# Side-chain swaps in a minibinder against an HK97 gp10 family phage protein

The target was a phage protein of the HK97 gp10 family, or possibly one domain of it.

Target sequence: MELDVFARELSFASAKIAAEIEIGFHVIVKEIEETAKEEIGVYQPAVGPFEAWAPLAESTKADRVRSGYTEDDPLLRSGELKNSIESEVLGLAAIVGTKSEIGLLQERGTDRIPPRPFIGPAYVRKIDPLMNAIGLAITKGFKAY

Its site combined an exposed strand edge with a largely hydrophobic helical surface. The 69-residue binder paired a strand with that edge and laid two helices alongside.

Starting binder: MTERERLLDILEEAALESAARHGRERVKDPVKEEDGWYYVDIDLAEDVEDIAKEALEVVIEAYEEEKRR

Co-folded model of the target and the binder:
């Protein structure tokens, strides 16, 4: 195969490459959303730049029990935070997030509340599979021949 | 192995290496807050273009080096 034939085949495969990437992207974005939801209620280790979740304070545990919730399931009360996590995908752009004010306070922390991130870690956990799928998709159109 | 198969192997390896580099940059401070939303914003259109271009450059360089021999 001559280089100019090879380069022309890559050019013709570009729409297929884009379509393959968008399919994989949608799947991974959904996985990020589901991962973030699954983190709610389970202490998380450090992930990338995000620190591990600190234990709930004893006063918080007491308040949870007094309010009718489990003692030591961080960020999980009625499921409102978990259910507020959503995603949107358009082409190769997406967001995964929440409008919950409680979610913001927990992700960043405050001067009184240690951070318990859940959106950031879900993203960090899935970025490697996403980028791997992109790299593979770039060659996929040519391998079909 | 045919020349086509060899060039595709080079392309794939280069694309995976380039994609991994882009991924390493994407884990720095990914979370944003705007308009009451707290979210990650994932926009990979430029990364895809860059990965494809970087991988093709590796293939072209390998092909041209072979032809100099």
């Amino acid at each position: 195969m001559e280089l100019d034939v090879f380069a022309r085949e890559l050019s013709f495969a570009s729409a297929k490459i884009a379509a393959e990437i968008e399919i994989g992207f949608h799947v991974i974005v959904k996985e990020i959303e589901e991962t973030a939801k699954e983190e709610i209620g389970v202490y998380q280790p450090a992930v990338g730049p995000f620190e591990a979740w600190a234990p709930l304070a004893e006063s918080t545990k007491a308040d949870r029990v007094r309010s009718g919730y489990t003692e030591d399931d961080p960020l999980l009360r009625s499921g409102e935070l978990k259910n507020s996590i959503e995603s949107e995908v358009l082409g190769l752009a997406a967001i995964v997030g929440t409008k919950s004010e409680i979610g913001l306070l927990q992700e960043r922390g405050t001067d009184r509340i240690p951070p318990r991130p859940f959106i950031g870690p879900a993203y960090v956990r899935k970025i490697d599979p996403l980028m791997n799928a992109i790299g593979l998709a770039i060659t996929k159109g040519f391998k079909a021949y | 192995m045919t020349e086509r198969e060899r060039l595709l192997d080079i392309l794939e390896e280069a694309a995976l290496e380039s994609a991994a580099r882009h991924g390493r940059e994407r884990v720095k401070d990914p979370v944003k807050e705007e308009d009451g939303w707290y979210y990650v914003d994932i926009d990979l259109a430029e990364d895809v273009e860059d990965i494809a271009k970087e991988a093709l450059e590796v293939v072209i360089e390998a092909y041209e080096e072979e032809k100099r021999r």

Binding was never measured; all structures and outcomes here were computed. Each step made swaps in the binder and was compared with the baseline, the best design up to then.

## Step 1: L11->F and Y38->V

With L11->F and Y38->V, the binder was predicted to hold the target more firmly. L11 had rested on target T139, whereas phenylalanine reached F6, L10, I138 and F142, a hydrophobic cluster suited to a ring. V38 gave up tyrosine's hydrogen bond to target E107 and contact with I119, but kept its backbone pairing with T98. Both swaps entered the baseline.

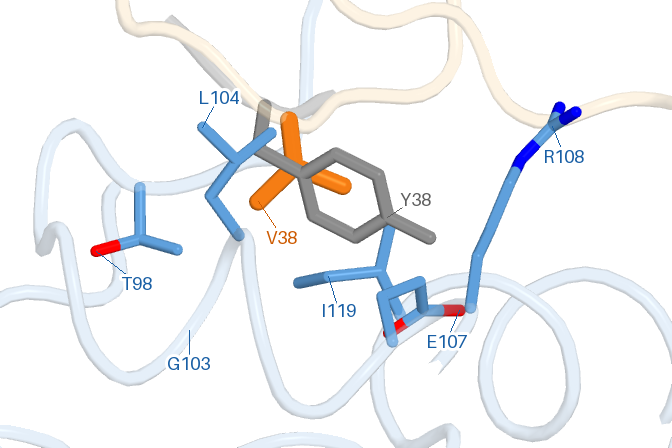
Y38->V near target T98, L104, E107 and I119, with the old side chain gray, the new one orange and target residues blue. The close-ups each come from a single predicted structure, whose polar contacts are dashed; the discussion ignores those that don't recur across predictions.

## Step 2: E3->Q and Y63->A

This variant was expected to roughly keep the baseline's affinity. Q3 lost glutamate's hydrogen bond to the backbone of target M1, while A63 still met target L3, suggesting that the tyrosine ring added little. Neither swap was kept.

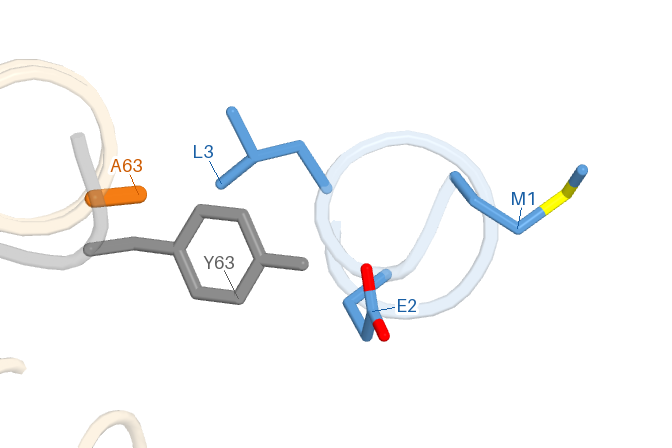
Y63->A beside target M1, E2 and L3.

## Step 3: E12->F, A15->F and V38->A

With these swaps, the modelled binder bound far less avidly. F12 traded a salt bridge with target K143 for contact with G135 and L136, F15 also settled against G135, and A38 no longer reached target E107. The added rings apparently could not offset the losses, and the baseline stood.

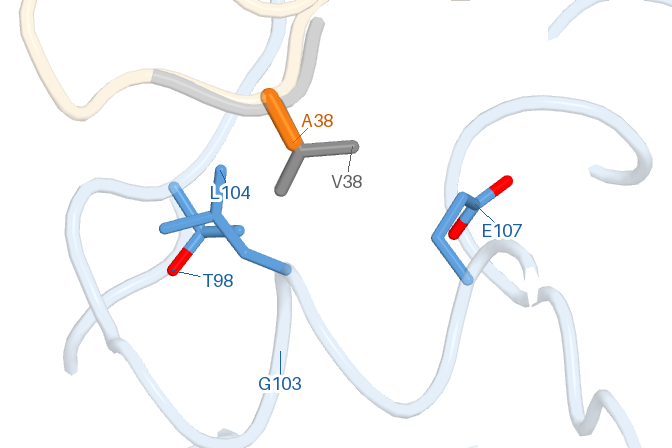
V38->A near target T98, L104 and E107.

## Step 4: R26->L and V27->S

This variant's affinity was estimated to be higher than the baseline's. L26 retained arginine's backbone hydrogen bond to target Y123 and contact with I127, and added M131, nonpolar neighbours that plausibly suited leucine better. Valine had leaned on target V124, which S27 only grazed. Both swaps were carried forward.

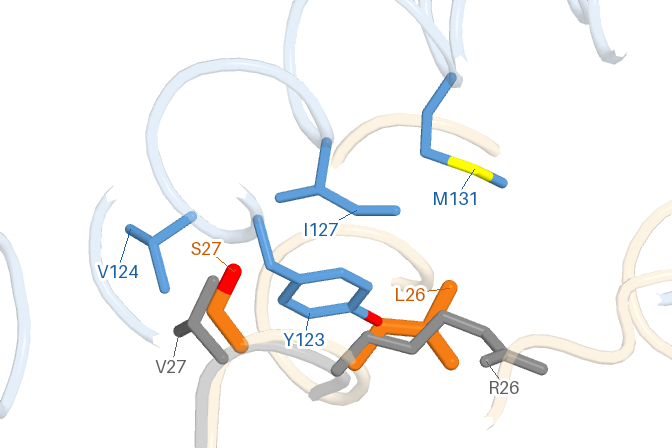
R26->L and V27->S against target Y123, V124, I127 and M131.

## Step 5: E3->L and V59->A

For predicted binding, E3->L with V59->A was inconsequential. L3 in the binder lost the hydrogen bond to target M1, and A59 drew back from target F6. Both contacts seemed dispensable, and the baseline was unchanged.

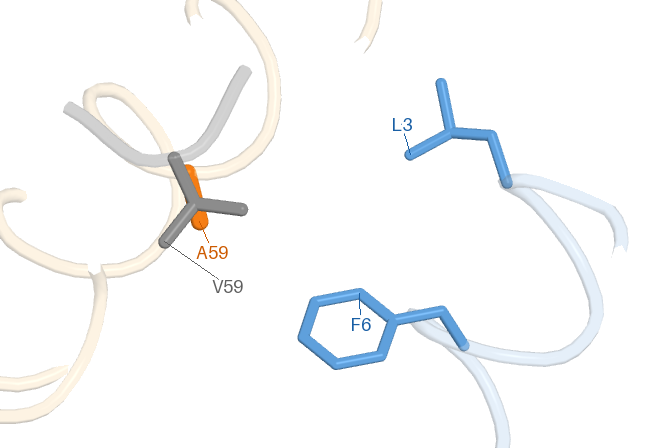
V59->A near target L3 and F6.

## Step 6: R4->K and V40->L

This variant was computed to be a worse binder than the baseline. Lysine preserved the salt bridge with target E9 but lost arginine's hydrogen bonds to the backbone of F142 and Y145, perhaps for want of its branched array of donors. L40 met the same target residues as valine: V96, I119 and Y123. Both swaps were dropped.

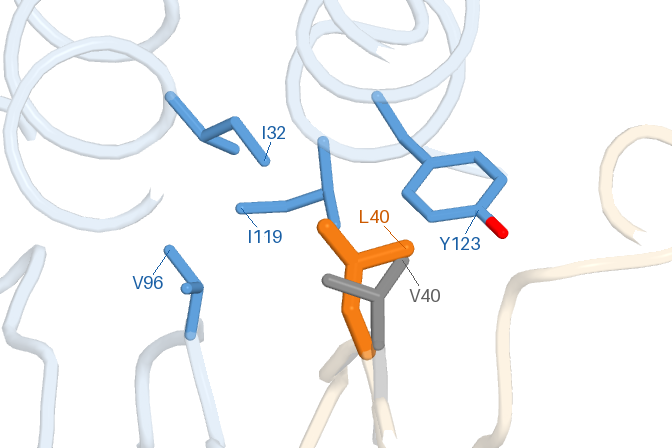
V40->L among target I32, V96, I119 and Y123.

## Step 7: R4->N, A15->Q and I42->F

With these swaps, the binder held the target less firmly in the model. The short N4 bonded only to the backbone of target M1, giving up E9, F142 and Y145. Q15 reached target I138 and F42 added target I32, but binder F11 lost T139 and F142. Those losses may have outweighed the gains, and nothing was kept.

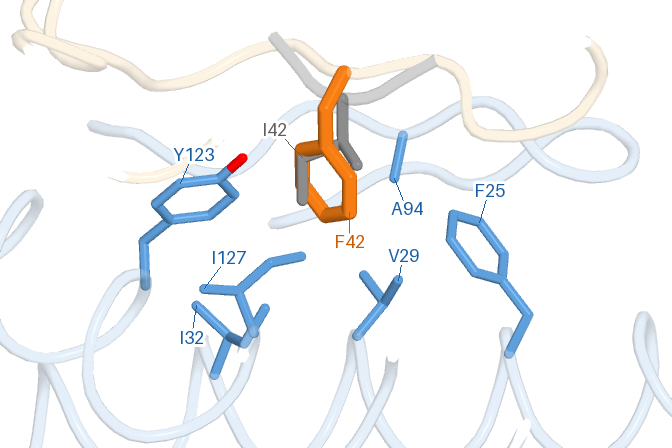
I42->F near target F25, I32, A94 and Y123.

## Step 8: W37->S and I51->F

This variant was predicted to lose a great deal of affinity. Tryptophan had spread across target E86, G97, T98 and K99, whereas serine met only K99. F51 added target M131 and I134 to its I138 contact. Losing the broad indole face was a likely cause, though crowding by F51 was also possible. The baseline stood.

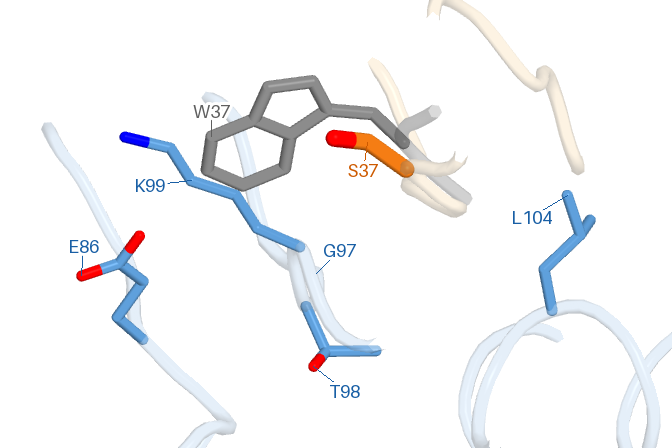
W37->S beside target E86, G97, T98 and K99.

## Step 9: A19->E and D41->N

With these swaps, the binder was expected to bind less avidly. E19 kept alanine's contact with target M131, reached G135 and hydrogen-bonded to N132. N41, like aspartate, merely brushed target A94 and I95. The contacts did not explain the decline, although partly burying a charge can be costly. Neither swap was kept.

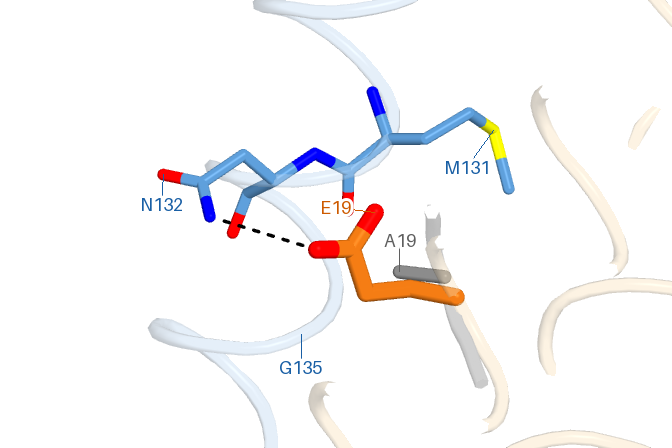
A19->E against target M131, N132 and G135.

## Step 10: E12->M, L26->V and L56->T

This variant's affinity was estimated to be far below the baseline's. M12 stayed on target T139 but could not form the K143 salt bridge. V26 lost target M131 and the backbone bond to Y123, and T56 let go of target F6 and L10. Any of these losses could have contributed, and all three swaps were discarded.

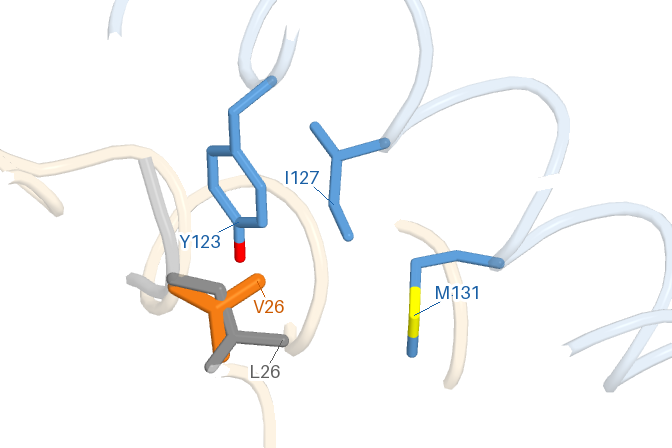
L26->V near target Y123, I127 and M131.

## Step 11: R4->F and A19->L

For modelled binding, R4->F with A19->L was harmful. F4 lay against target M1, F6, E9 and Y145 without arginine's polar bonds, and L19 added target I134. Meanwhile binder F11 lost target F6, I138 and T139, so the new bulk may have disturbed existing packing. The baseline remained.

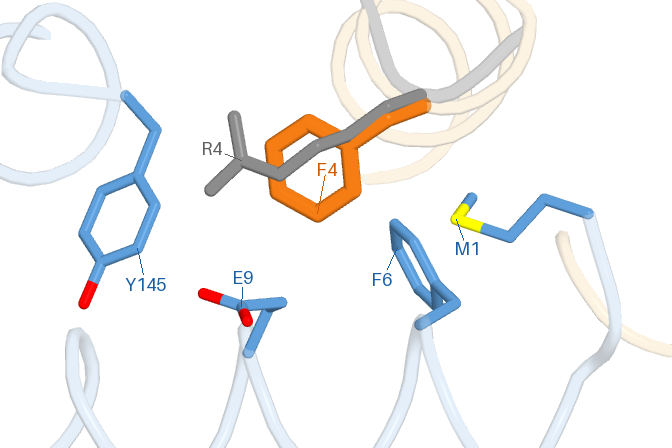
R4->F near target M1, F6, E9 and Y145, with the old binder laid onto the new pose.

## Step 12: V38->N and V40->F

This variant was a poorer predicted binder than the baseline. N38 gained a hydrogen bond to target E107, F40 added target I32, and both kept their backbone pairing. Elsewhere, binder V31 lost target F50 and binder L56 lost target L10. The contacts gave no clear cause, though valine's strong preference for strands may have mattered. Both swaps were dropped.

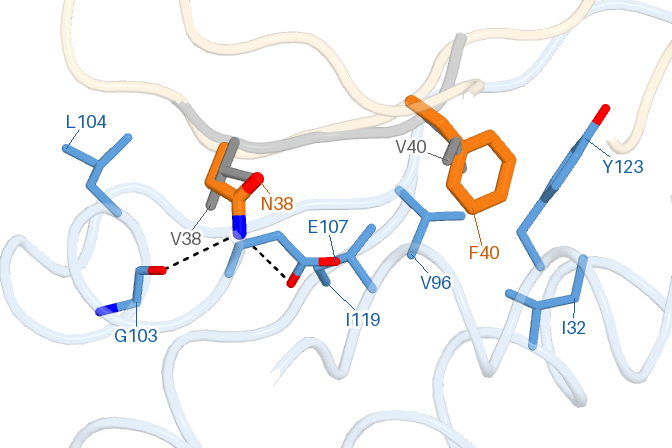
V38->N and V40->F near target I32, V96, L104, E107 and Y123.

## Step 13: E3->Q and E33->K

With these swaps, the binder was computed to hold the target about as firmly. Q3 kept the hydrogen bond to target M1. K33 gave up the salt bridge with target R108 but lay against L104 and bonded to its backbone, which may have compensated. The baseline was unchanged.

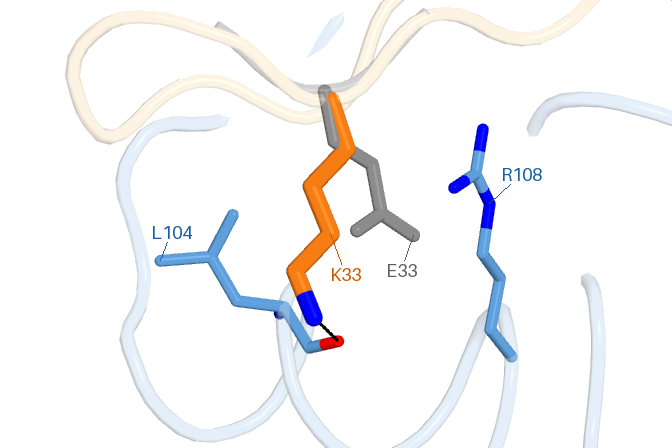
E33->K beside target L104 and R108.

## Step 14: F11->L and L26->D

This variant was expected to lose affinity. Of phenylalanine's target partners, L11 retained only F142. D26 lost target I127 and the backbone bond to Y123, and scarcely reached M131; a short, charged side chain probably fitted that nonpolar patch poorly. Neither swap was kept.

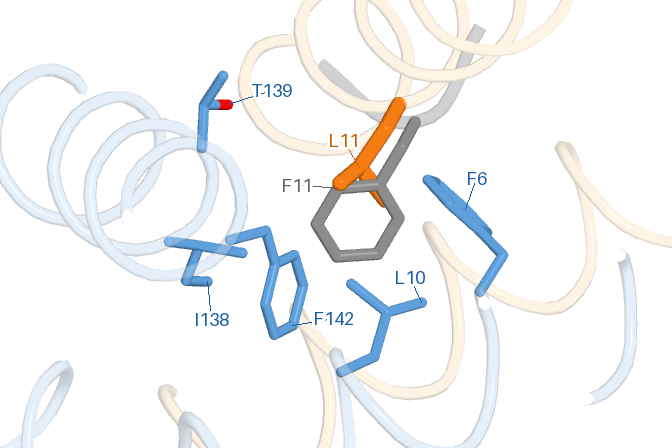
F11->L among target F6, L10, I138, T139 and F142.

## Step 15: L8->E, I42->G and K53->R

With these swaps, the binder was predicted to bind more avidly. E8 stayed on target F142 and exchanged F6 for K143, whose positive charge could favor glutamate. G42 shed isoleucine's packing against target F25, A94 and Y123 but kept the backbone pairing with A94. Position 53 made no lasting contact either way, and binder R4 lost its salt bridge with target E9. The contacts did not readily explain the gain. All three swaps joined the baseline.

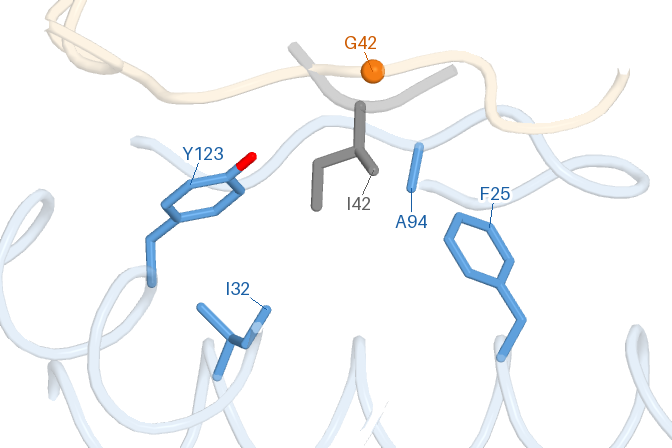
I42->G near target F25, I32, A94 and Y123.

## Step 16: E12->Q, L26->D and P30->I

This variant's affinity was estimated to be much lower than the baseline's. Q12 reduced the salt bridge with target K143 to a neutral hydrogen bond. D26 lost target Y123, I127 and M131, while I30 met target F50 and Y123 as proline had. The changes at 12 and 26 were plausible causes, although losing proline could also have loosened the loop. The baseline stood.

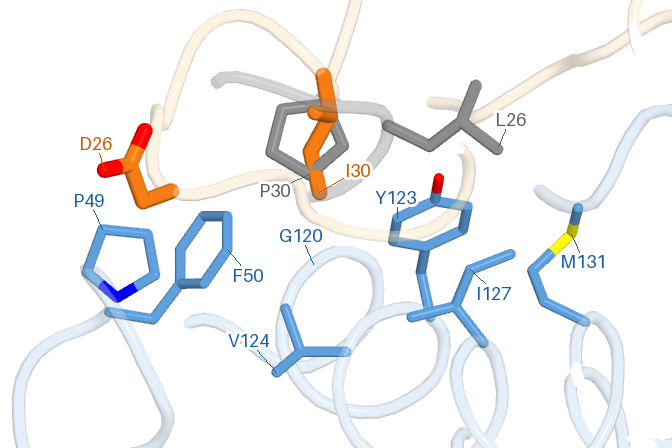
P30->I and L26->D near target P49, F50, Y123, I127 and M131.

## The final design and the target's preferences

The best design came from step 15 and carried L8->E, L11->F, R26->L, V27->S, Y38->V, I42->G and K53->R. Its predicted binding was far better than the starting binder's, with a confidently modelled interface.

Final binder: MTERERLEDIFEEAALESAARHGRELSKDPVKEEDGWVYVDGDLAEDVEDIAREALEVVIEAYEEEKRR

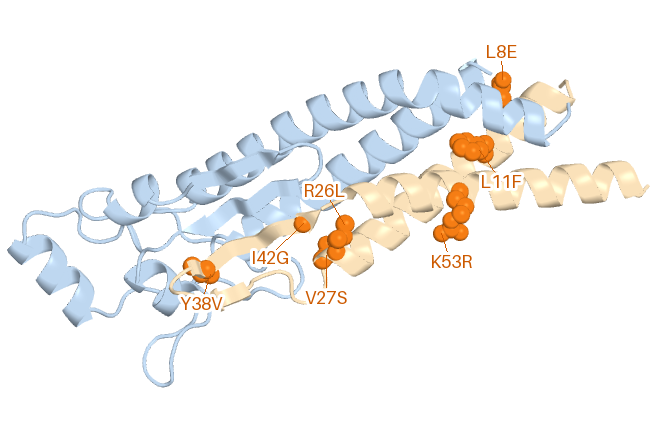
The final complex, with the target pale blue, the binder pale orange and side chains that differ from the start as orange spheres.

Because swaps came in groups, each position's role remained an inference. The predictions favored backbone pairing from binder positions 38, 40, 42 and 44 to target T98, V96, A94 and L92, with compact valines at 38 and 40 and the broad W37 alongside. They favored an aromatic ring at 11 against target I138 and F142, and leucine at 26 against target I127 and M131. Among polar residues, they favored glutamate at 12 opposite target K143 and arginine at 4 to bond with the target's C-terminal backbone.

Binder positions 3, 33, 59 and 63 appeared tolerant. The predictions argued against removing the charge at 12, replacing R4, shrinking 26 or 37, and enlarging 15, 19 or 40, where extra bulk came with weaker computed binding even when it added contacts.